# Editing a nanobody against a bacterial Mrr-like domain

The target is a bacterial protein annotated as containing a restriction system Mrr-like N-terminal domain, and this sequence may be just one domain of it: MNSKPNRITESKIGIAALRIMASRPSGEATVHRIKKEMPNYVNLTSEDREQSETRPNEEMWEQQVRNLKSHAATEGNIFCEGFADTPRKGVYKITTAGRSHLRGMGY

The starting binder is a nanobody of 123 residues: QVQLVESGGGLVQAGGSLRLSCAASGRTDSIFLMGWFRQAPGKERESVAAINLNSGSTHYADSVKGRFTISRDNSKNTVYLQMNSLKPEDTAVYYCAARERRRNPTSKGTRYWGQGTQVTVSS

Co-folded model of the target and the binder:
């Protein structure tokens, strides 16, 4: 579990990303749209908004959105669990399994 | 059950290349994701690359993007990791991993691991 500083988990970012994809008629959302809408789905702390150490023009939470794709083999990741896929560069798409998972969570 | 067999590891000079292979056998029709992890001494195992066997989409850790390429041979249930421009920090045991698709919303698909293959990059 996270210690200090108080930052949103990649898991919570992943669920919010699924909700954003699901809100689209196609089930697809660009990474740009996911980032734009993310603040409406999660509570971001001042620690989340600090400049990314590896990407100077991004905040830390934005790096976590990109990390969803780069961590696709890791247990719990939305791509690893089969809840989403990347049909083309810069686009995430929710799967039928992803929609079922959101319903199970009450969304 | 699925078995994974890695090959292609070895010793290579910095700047060199290696190609790892992972052959899957058994009930492979249920596998939708294959990929590579690595674990260096004293470090946690980390994901390196993955490929979705249904869509062909690929994913890479930031530390290897542009240098490593994951690919597959659908007719042989084999995935490859082409590792170029190798650095001493790439030294690790590399593991192939596979994930079965979910059978229902509450059950995670089974994850399978290979035995690992050593990659050593000398300076």
């Amino acid at each position: 579990m996270n210690s200090k500083p108080n930052r949103i988990t990649e898991s919570k970012i992943g669920i919010a990303a699924l909700r954003i994809m699901a809100s689209r008629p196609s089930g697809e959302a660009t990474v740009h749209r996911i980032k734009k809408e993310m603040p409406n789905y999660v509570n971001l702390t001042s620690e989340d908004r600090e400049q990314s150490e590896t990407r100077p023009n991004e905040e830390m939470w934005e790096q976590q959105v990109r990390n969803l794709k780069s961590h696709a083999a890791t247990e719990g990741n939305i791509f690893c669990e089969g809840f989403a896929d990347t049909p083309r560069k810069g686009v995430y798409k929710i799967t039928t399994a992803g929609r079922s998972h959101l319903r199970g969570m009450g969304y | 059950q699925v078995q994974l067999v890695e090959s292609g590891g070895g010793l290579v000079q910095a700047g060199g290349s290696l190609r790892l292979s992972c052959a899957a056998s058994g009930r492979t029709d249920s596998i939708f994701l294959m990929g590579w992890f690595r674990q260096a001494p004293g470090k946690e195992r980390e994901s390196v690359a993955a490929i979705n066997l249904n869509s062909g989409s690929t994913h890479y850790a930031d530390s290897v993007k542009g240098r490593f390429t994951i690919s597959r041979d659908n007719s042989k249930n084999t995935v490859y990791l082409q590792m170029n421009s190798l650095k001493p920090e790439d030294t690790a045991v590399y593991y192939c991993a596979a994930r079965e698709r979910r059978r229902n919303p509450t059950s995670k698909g089974t994850r399978y691991w290979g035995q690992g293959t050593q990659v050593t990059v000398s300076s």

The site on the target spans helices and loops. The helices supply K69, F79, C80 and E81, while the loops supply A72, A73, E75, G82, F83 and D85. Acidic side chains thus lie among small residues and aromatic rings. The nanobody meets this surface with its three binding loops, CDR1, CDR2 and CDR3, and with some of its framework. Numbering is sequential along each chain and follows no antibody scheme.

All structures and binding effects here come from a computer model, and none is measured. Each design is made from, and compared with, the best one so far, called the template.

## 1. N52I and R102K

What happens when the starting binder takes N52I in CDR2 and R102K in CDR3? The pair is predicted to weaken binding greatly, and the template stays as it is.

N52 only grazes the target's D85, whereas R102 forms a salt bridge with the target's E81 and rests against its F83. Lysine keeps the charge but lacks arginine's flat guanidinium group, which suits both carboxylates and aromatic rings. That may matter, but the model cannot place this variant reliably, and either edit could be responsible.

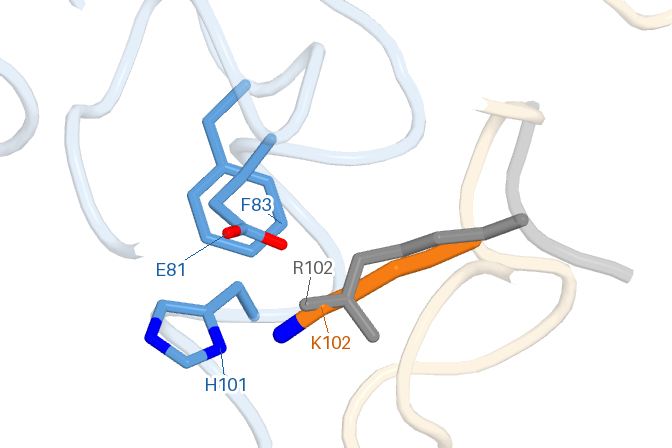
R102K near the target's E81, F83 and H101, with the old side chain in gray, the new one in orange and target residues in blue. Only one of the repeated predictions is pictured each time, with dashes for its possible hydrogen bonds; the text follows the consensus of the predictions, so the two can differ.

## 2. L33V and S55T

How does the binder fare with L33V in CDR1 and S55T in CDR2? These edits are expected to hurt badly, so neither is kept.

In the template, L33 lies against the target's C80, and S55 hydrogen-bonds to the target's D85. Valine has less reach than leucine, and threonine adds a methyl beside the hydroxyl. Either might spoil a close fit, though no dependable pose emerges to tell us.

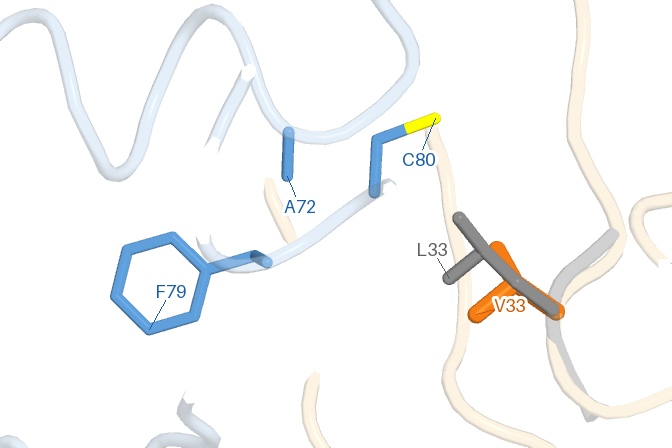
L33V, overlaid on the template's pose, beside the target's A72, F79 and C80.

## 3. P105D

What does P105D do in CDR3? It is predicted to be highly damaging and is dropped.

The proline sits against the target's S100, and its ring also restricts the binder's backbone. Aspartate frees that backbone and adds a negative charge. Lost packing or a looser loop could explain the result, but the variant's position on the target is uncertain.

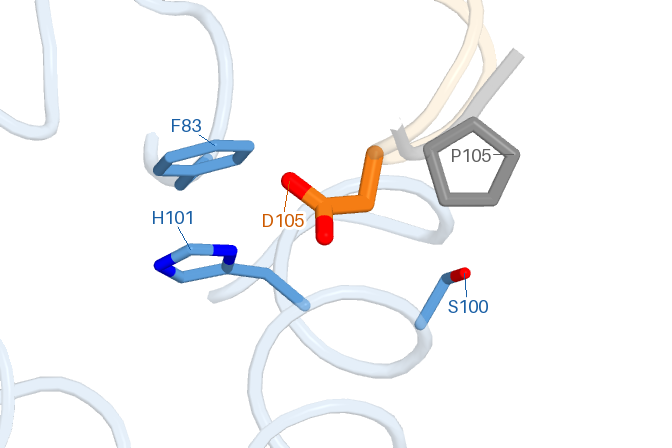
P105D with the target's F83, S100 and H101.

## 4. S57L and K108Y

What follows from S57L in CDR2 together with K108Y in CDR3? Predicted binding weakens sharply, leaving the template unchanged.

S57 donates a hydrogen bond to the target's D85, and K108 pairs with the target's E75. Leucine cannot make the first interaction, and tyrosine lacks the charge for the second. With both changed and no trustworthy complex, we cannot divide the loss between them.

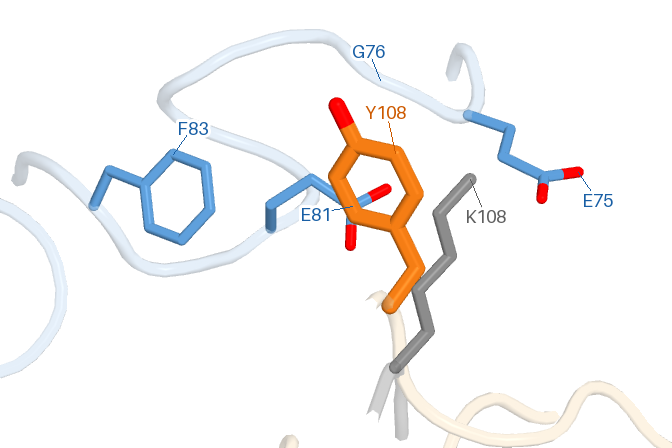
K108Y near the target's E75, G76, E81 and F83.

## 5. K108R

And what about K108R alone? This edit, too, is expected to hurt severely and is set aside.

Arginine could in principle preserve the lysine's salt bridge to the target's E75, yet the model finds no convincing arrangement. The contacts do not explain this. Evidently, keeping the charge does not guarantee the same prediction.

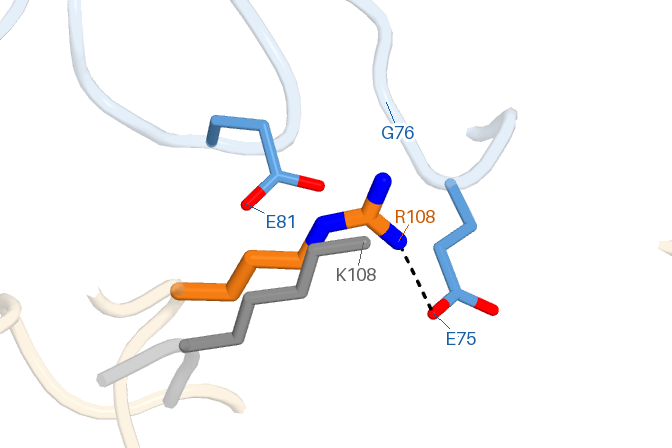
K108R with the target's E75, G76 and E81.

## 6. S57I

Where does S57I leave the design? It is predicted to weaken binding, so serine remains.

Isoleucine replaces the hydroxyl that bonds to the target's D85 with a branched hydrocarbon. The new pose is unresolved, but a reasonable inference is that a small polar side chain suits this spot beside a carboxylate.

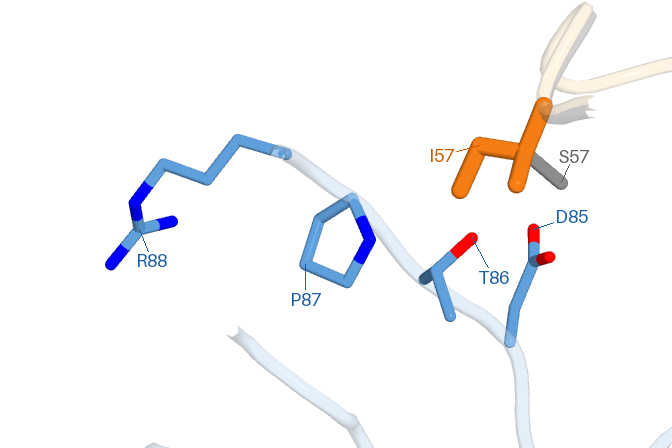
S57I, superimposed on the template's pose, near the target's D85, T86, P87 and R88.

## 7. L33Y and R111Q

What is the effect of L33Y in CDR1 with R111Q in CDR3? The combination is predicted to be damaging and goes no further.

Tyrosine puts a large ring where leucine meets the target's C80. Glutamine shortens and neutralizes R111, which hydrogen-bonds to the backbone of the target's A73. Crowding and lost reach are both plausible, and the variant docks too uncertainly to separate them.

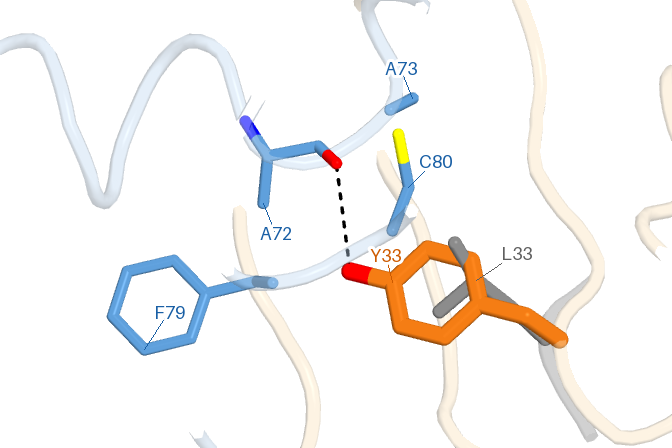
L33Y among the target's A72, A73, F79 and C80.

## 8. R99K and R111W

What comes of making R99K and R111W, both in CDR3? Together they are predicted to strengthen binding, and this design becomes the template.

K99 retains the arginine's salt bridges to the target's E75 and E81 and adds a hydrogen bond to the backbone of its C80. W111 gives up the bond to the target's A73 backbone, instead hydrogen-bonding to E75 and leaning on C80. Elsewhere, the binder's A50 loses touch with A73. Both new side chains make sensible contacts, so this comparison alone cannot credit either.

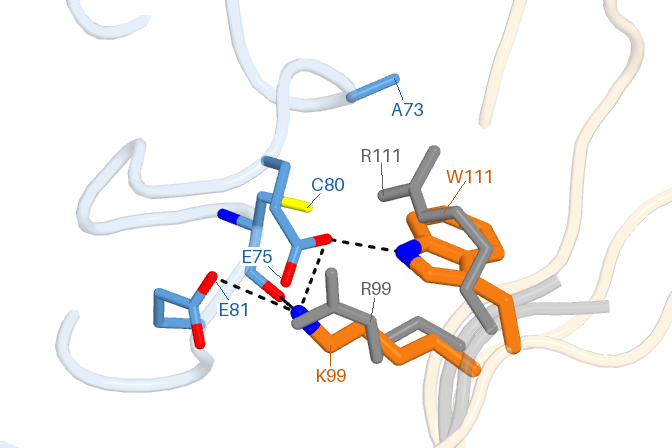
R99K and R111W with the target's A73, E75, C80 and E81.

## 9. T58S and R102G

How does the new template respond to T58S in CDR2 and R102G in CDR3? The edits are expected to hurt considerably, and both are discarded.

T58 bonds to the target's K69 through its backbone, which serine could also do. Glycine removes the whole side chain that engages the target's E81 and F83, and makes the loop more flexible. That makes R102G the likelier cause, although it is not isolated and no reliable pose supports the idea.

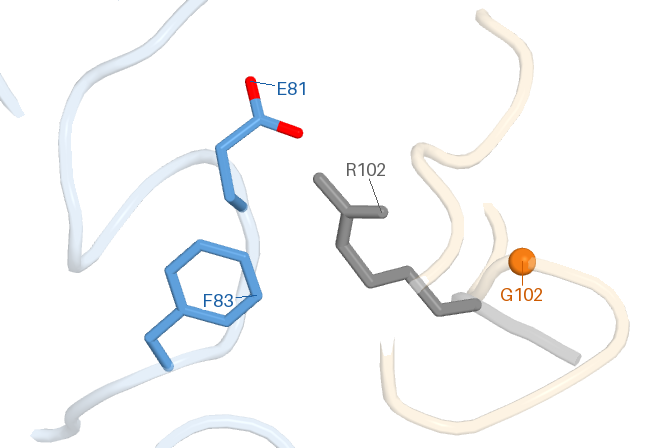
R102G beside the target's E81 and F83.

## 10. F32H

What does F32H bring to CDR1? It is predicted to weaken binding, and the template keeps its phenylalanine.

F32 covers the target's G82, where the absence of a side chain lets a ring approach the backbone. Histidine trades that packing for a hydrogen bond to the backbone of the target's C80. Meanwhile, the binder's S57 gains a bond to the target's T86 backbone, K99 settles against C80 and E81, and K108 loses its salt bridge to E75. The added contacts bring no net benefit, perhaps because the phenyl ring's fit is worth more.

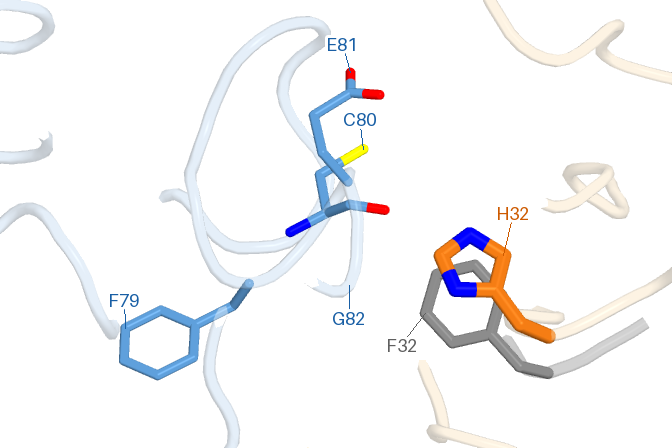
F32H near the target's F79, C80, E81 and G82.

## 11. F32W and P105R

What if F32W in CDR1 is combined with P105R in CDR3? The pair is predicted to be very damaging and is not carried forward.

Tryptophan enlarges the ring over the target's G82, while arginine replaces the compact, rigid proline at the target's S100. Either could disturb the fit, and the model offers no firm placement to distinguish them.

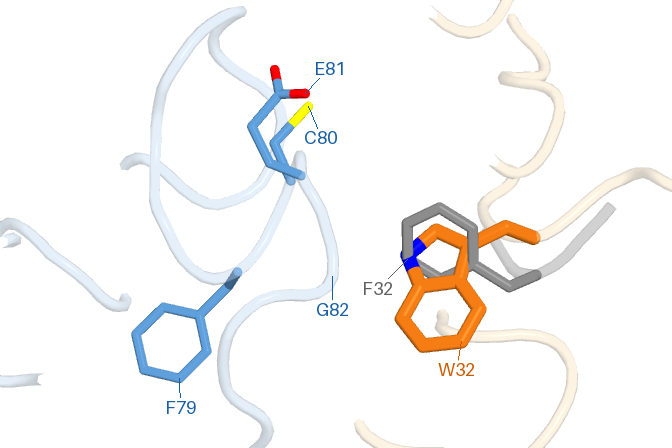
F32W with the target's F79, C80, E81 and G82.

## 12. F32E

How does F32E compare with the template? Binding is predicted to weaken substantially, so F32 stays.

Glutamate removes the ring from the target's G82 and brings negative charge near its E81. The resulting geometry is unclear, but repulsion on top of lost packing could explain why this edit fares worse than histidine.

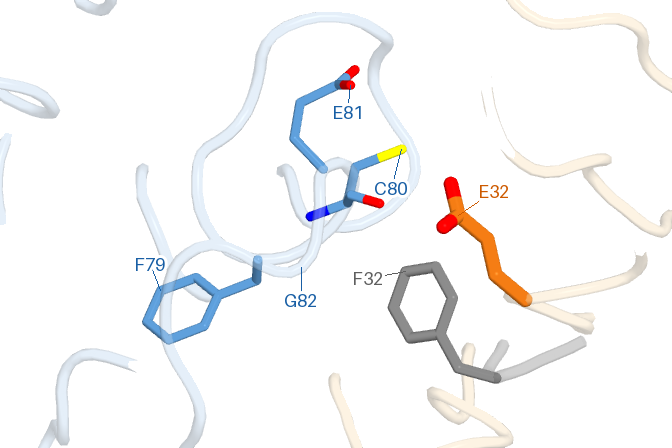
F32E alongside the target's F79, C80, E81 and G82.

## 13. R102F

What about R102F by itself? It is expected to hurt a great deal, and arginine is retained.

Phenylalanine might still lie against the target's F83, but it cannot form a salt bridge with E81. No credible pose results. Because the edit stands alone, it shows that the prediction depends on position 102, plausibly because arginine offers charge and a flat surface together.

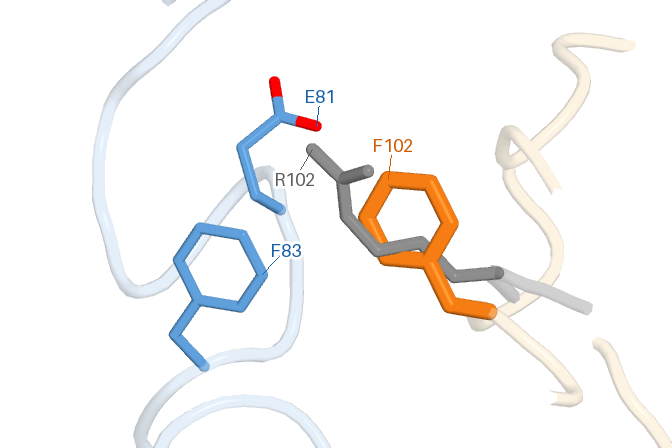
R102F next to the target's E81 and F83.

## 14. K99S and R102Q

What happens with K99S and R102Q in CDR3? They are predicted to weaken binding drastically, and the template stands.

Serine lacks the length and charge with which K99 engages the target's E75, E81 and C80 backbone. Glutamine cannot replace the salt bridge from R102 to E81. Leaving these acids short of partners is a likely explanation, though the pose is doubtful and neither edit is isolated.

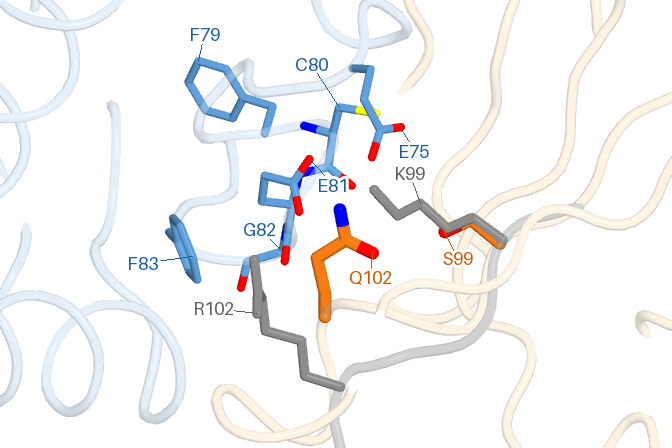
R102Q and K99S, laid over the template's pose, with the target's E75, C80, E81 and F83.

## 15. W111R

What does W111R do, returning this position to its starting residue? It is predicted to be advantageous, and the design becomes the template.

Tryptophan's hydrogen bond to the target's E75 and packing on C80 give way to a salt bridge with E75 and a renewed bond to the A73 backbone. The binder's K99 now rests against C80, while K108 loses its salt bridge to E75. Arginine probably suits this spot because it can serve both an acid and a backbone carbonyl. With K99 present it outperforms tryptophan, which points to R99K as the source of the gain in design 8.

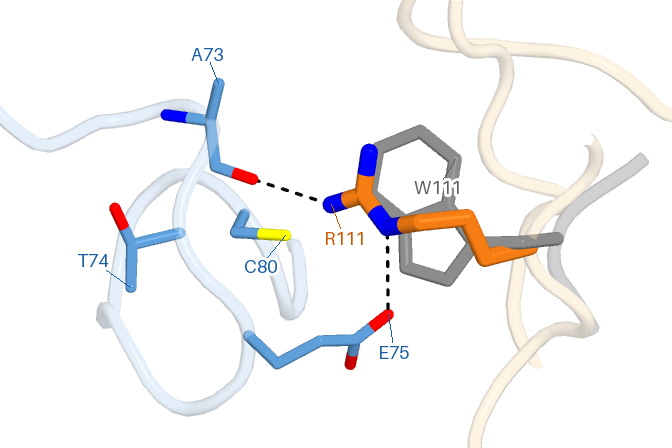
W111R with the target's A73, T74, E75 and C80.

## 16. S57T

How does S57T fare in CDR2? The edit is expected to hurt, so the template is unchanged.

Threonine keeps a hydroxyl, yet the hydrogen bond to the target's D85 disappears, leaving only glancing contact with its K69 and T86. Like isoleucine, threonine branches close to the backbone, which may prevent the fit that serine achieves.

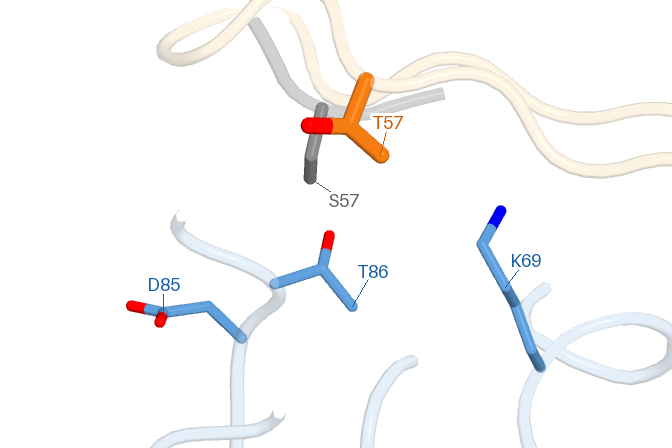
S57T near the target's K69, D85 and T86.

## What the target asks of a binder

The best design overall is design 15: QVQLVESGGGLVQAGGSLRLSCAASGRTDSIFLMGWFRQAPGKERESVAAINLNSGSTHYADSVKGRFTISRDNSKNTVYLQMNSLKPEDTAVYYCAAKERRRNPTSKGTRYWGQGTQVTVSS

It differs from the start only by R99K, yet is predicted to bind much more strongly. The modelled interface carries moderate confidence.

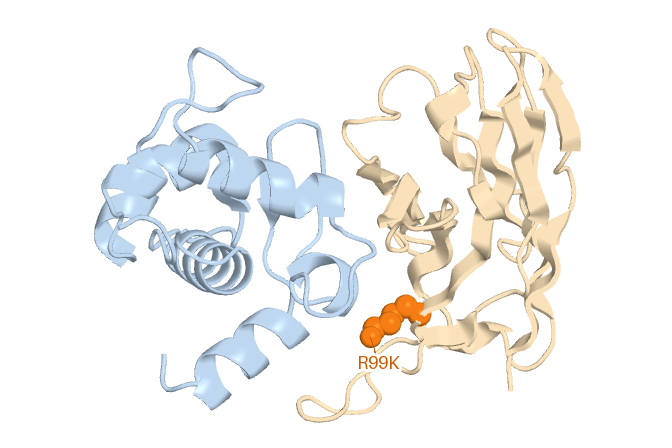
The final complex, with the target in pale blue, the binder in pale orange and the side chain that differs from the start as orange spheres.

The predictions favor particular positive side chains in CDR3 facing the target's E75 and E81. Lysine is preferred at 99, where it bridges both acids and touches C80. Arginine is preferred at 102, against E81 and F83, and at 111, against E75 and the A73 backbone. Lysine is favored over arginine at 108, although it ends up resting on E81 without its original salt bridge. Proline at 105 is also worth keeping.

Around these charges, the model favors phenylalanine at 32 over the target's G82 and serine at 57 beside its D85. The binder's L33 on C80, S55 at D85 and T58 at K69 change only in paired edits, so their individual preferences remain open. Its F37 and A50 on the target's A73, and H59 against K69, A72 and F79, complete the interface but are untested.

The predictions argue against polar or acidic replacements at 32, branched side chains at 57, aspartate at 105 and removing the charge at 102. Above all, they argue against treating lysine and arginine, or serine and threonine, as interchangeable on this surface.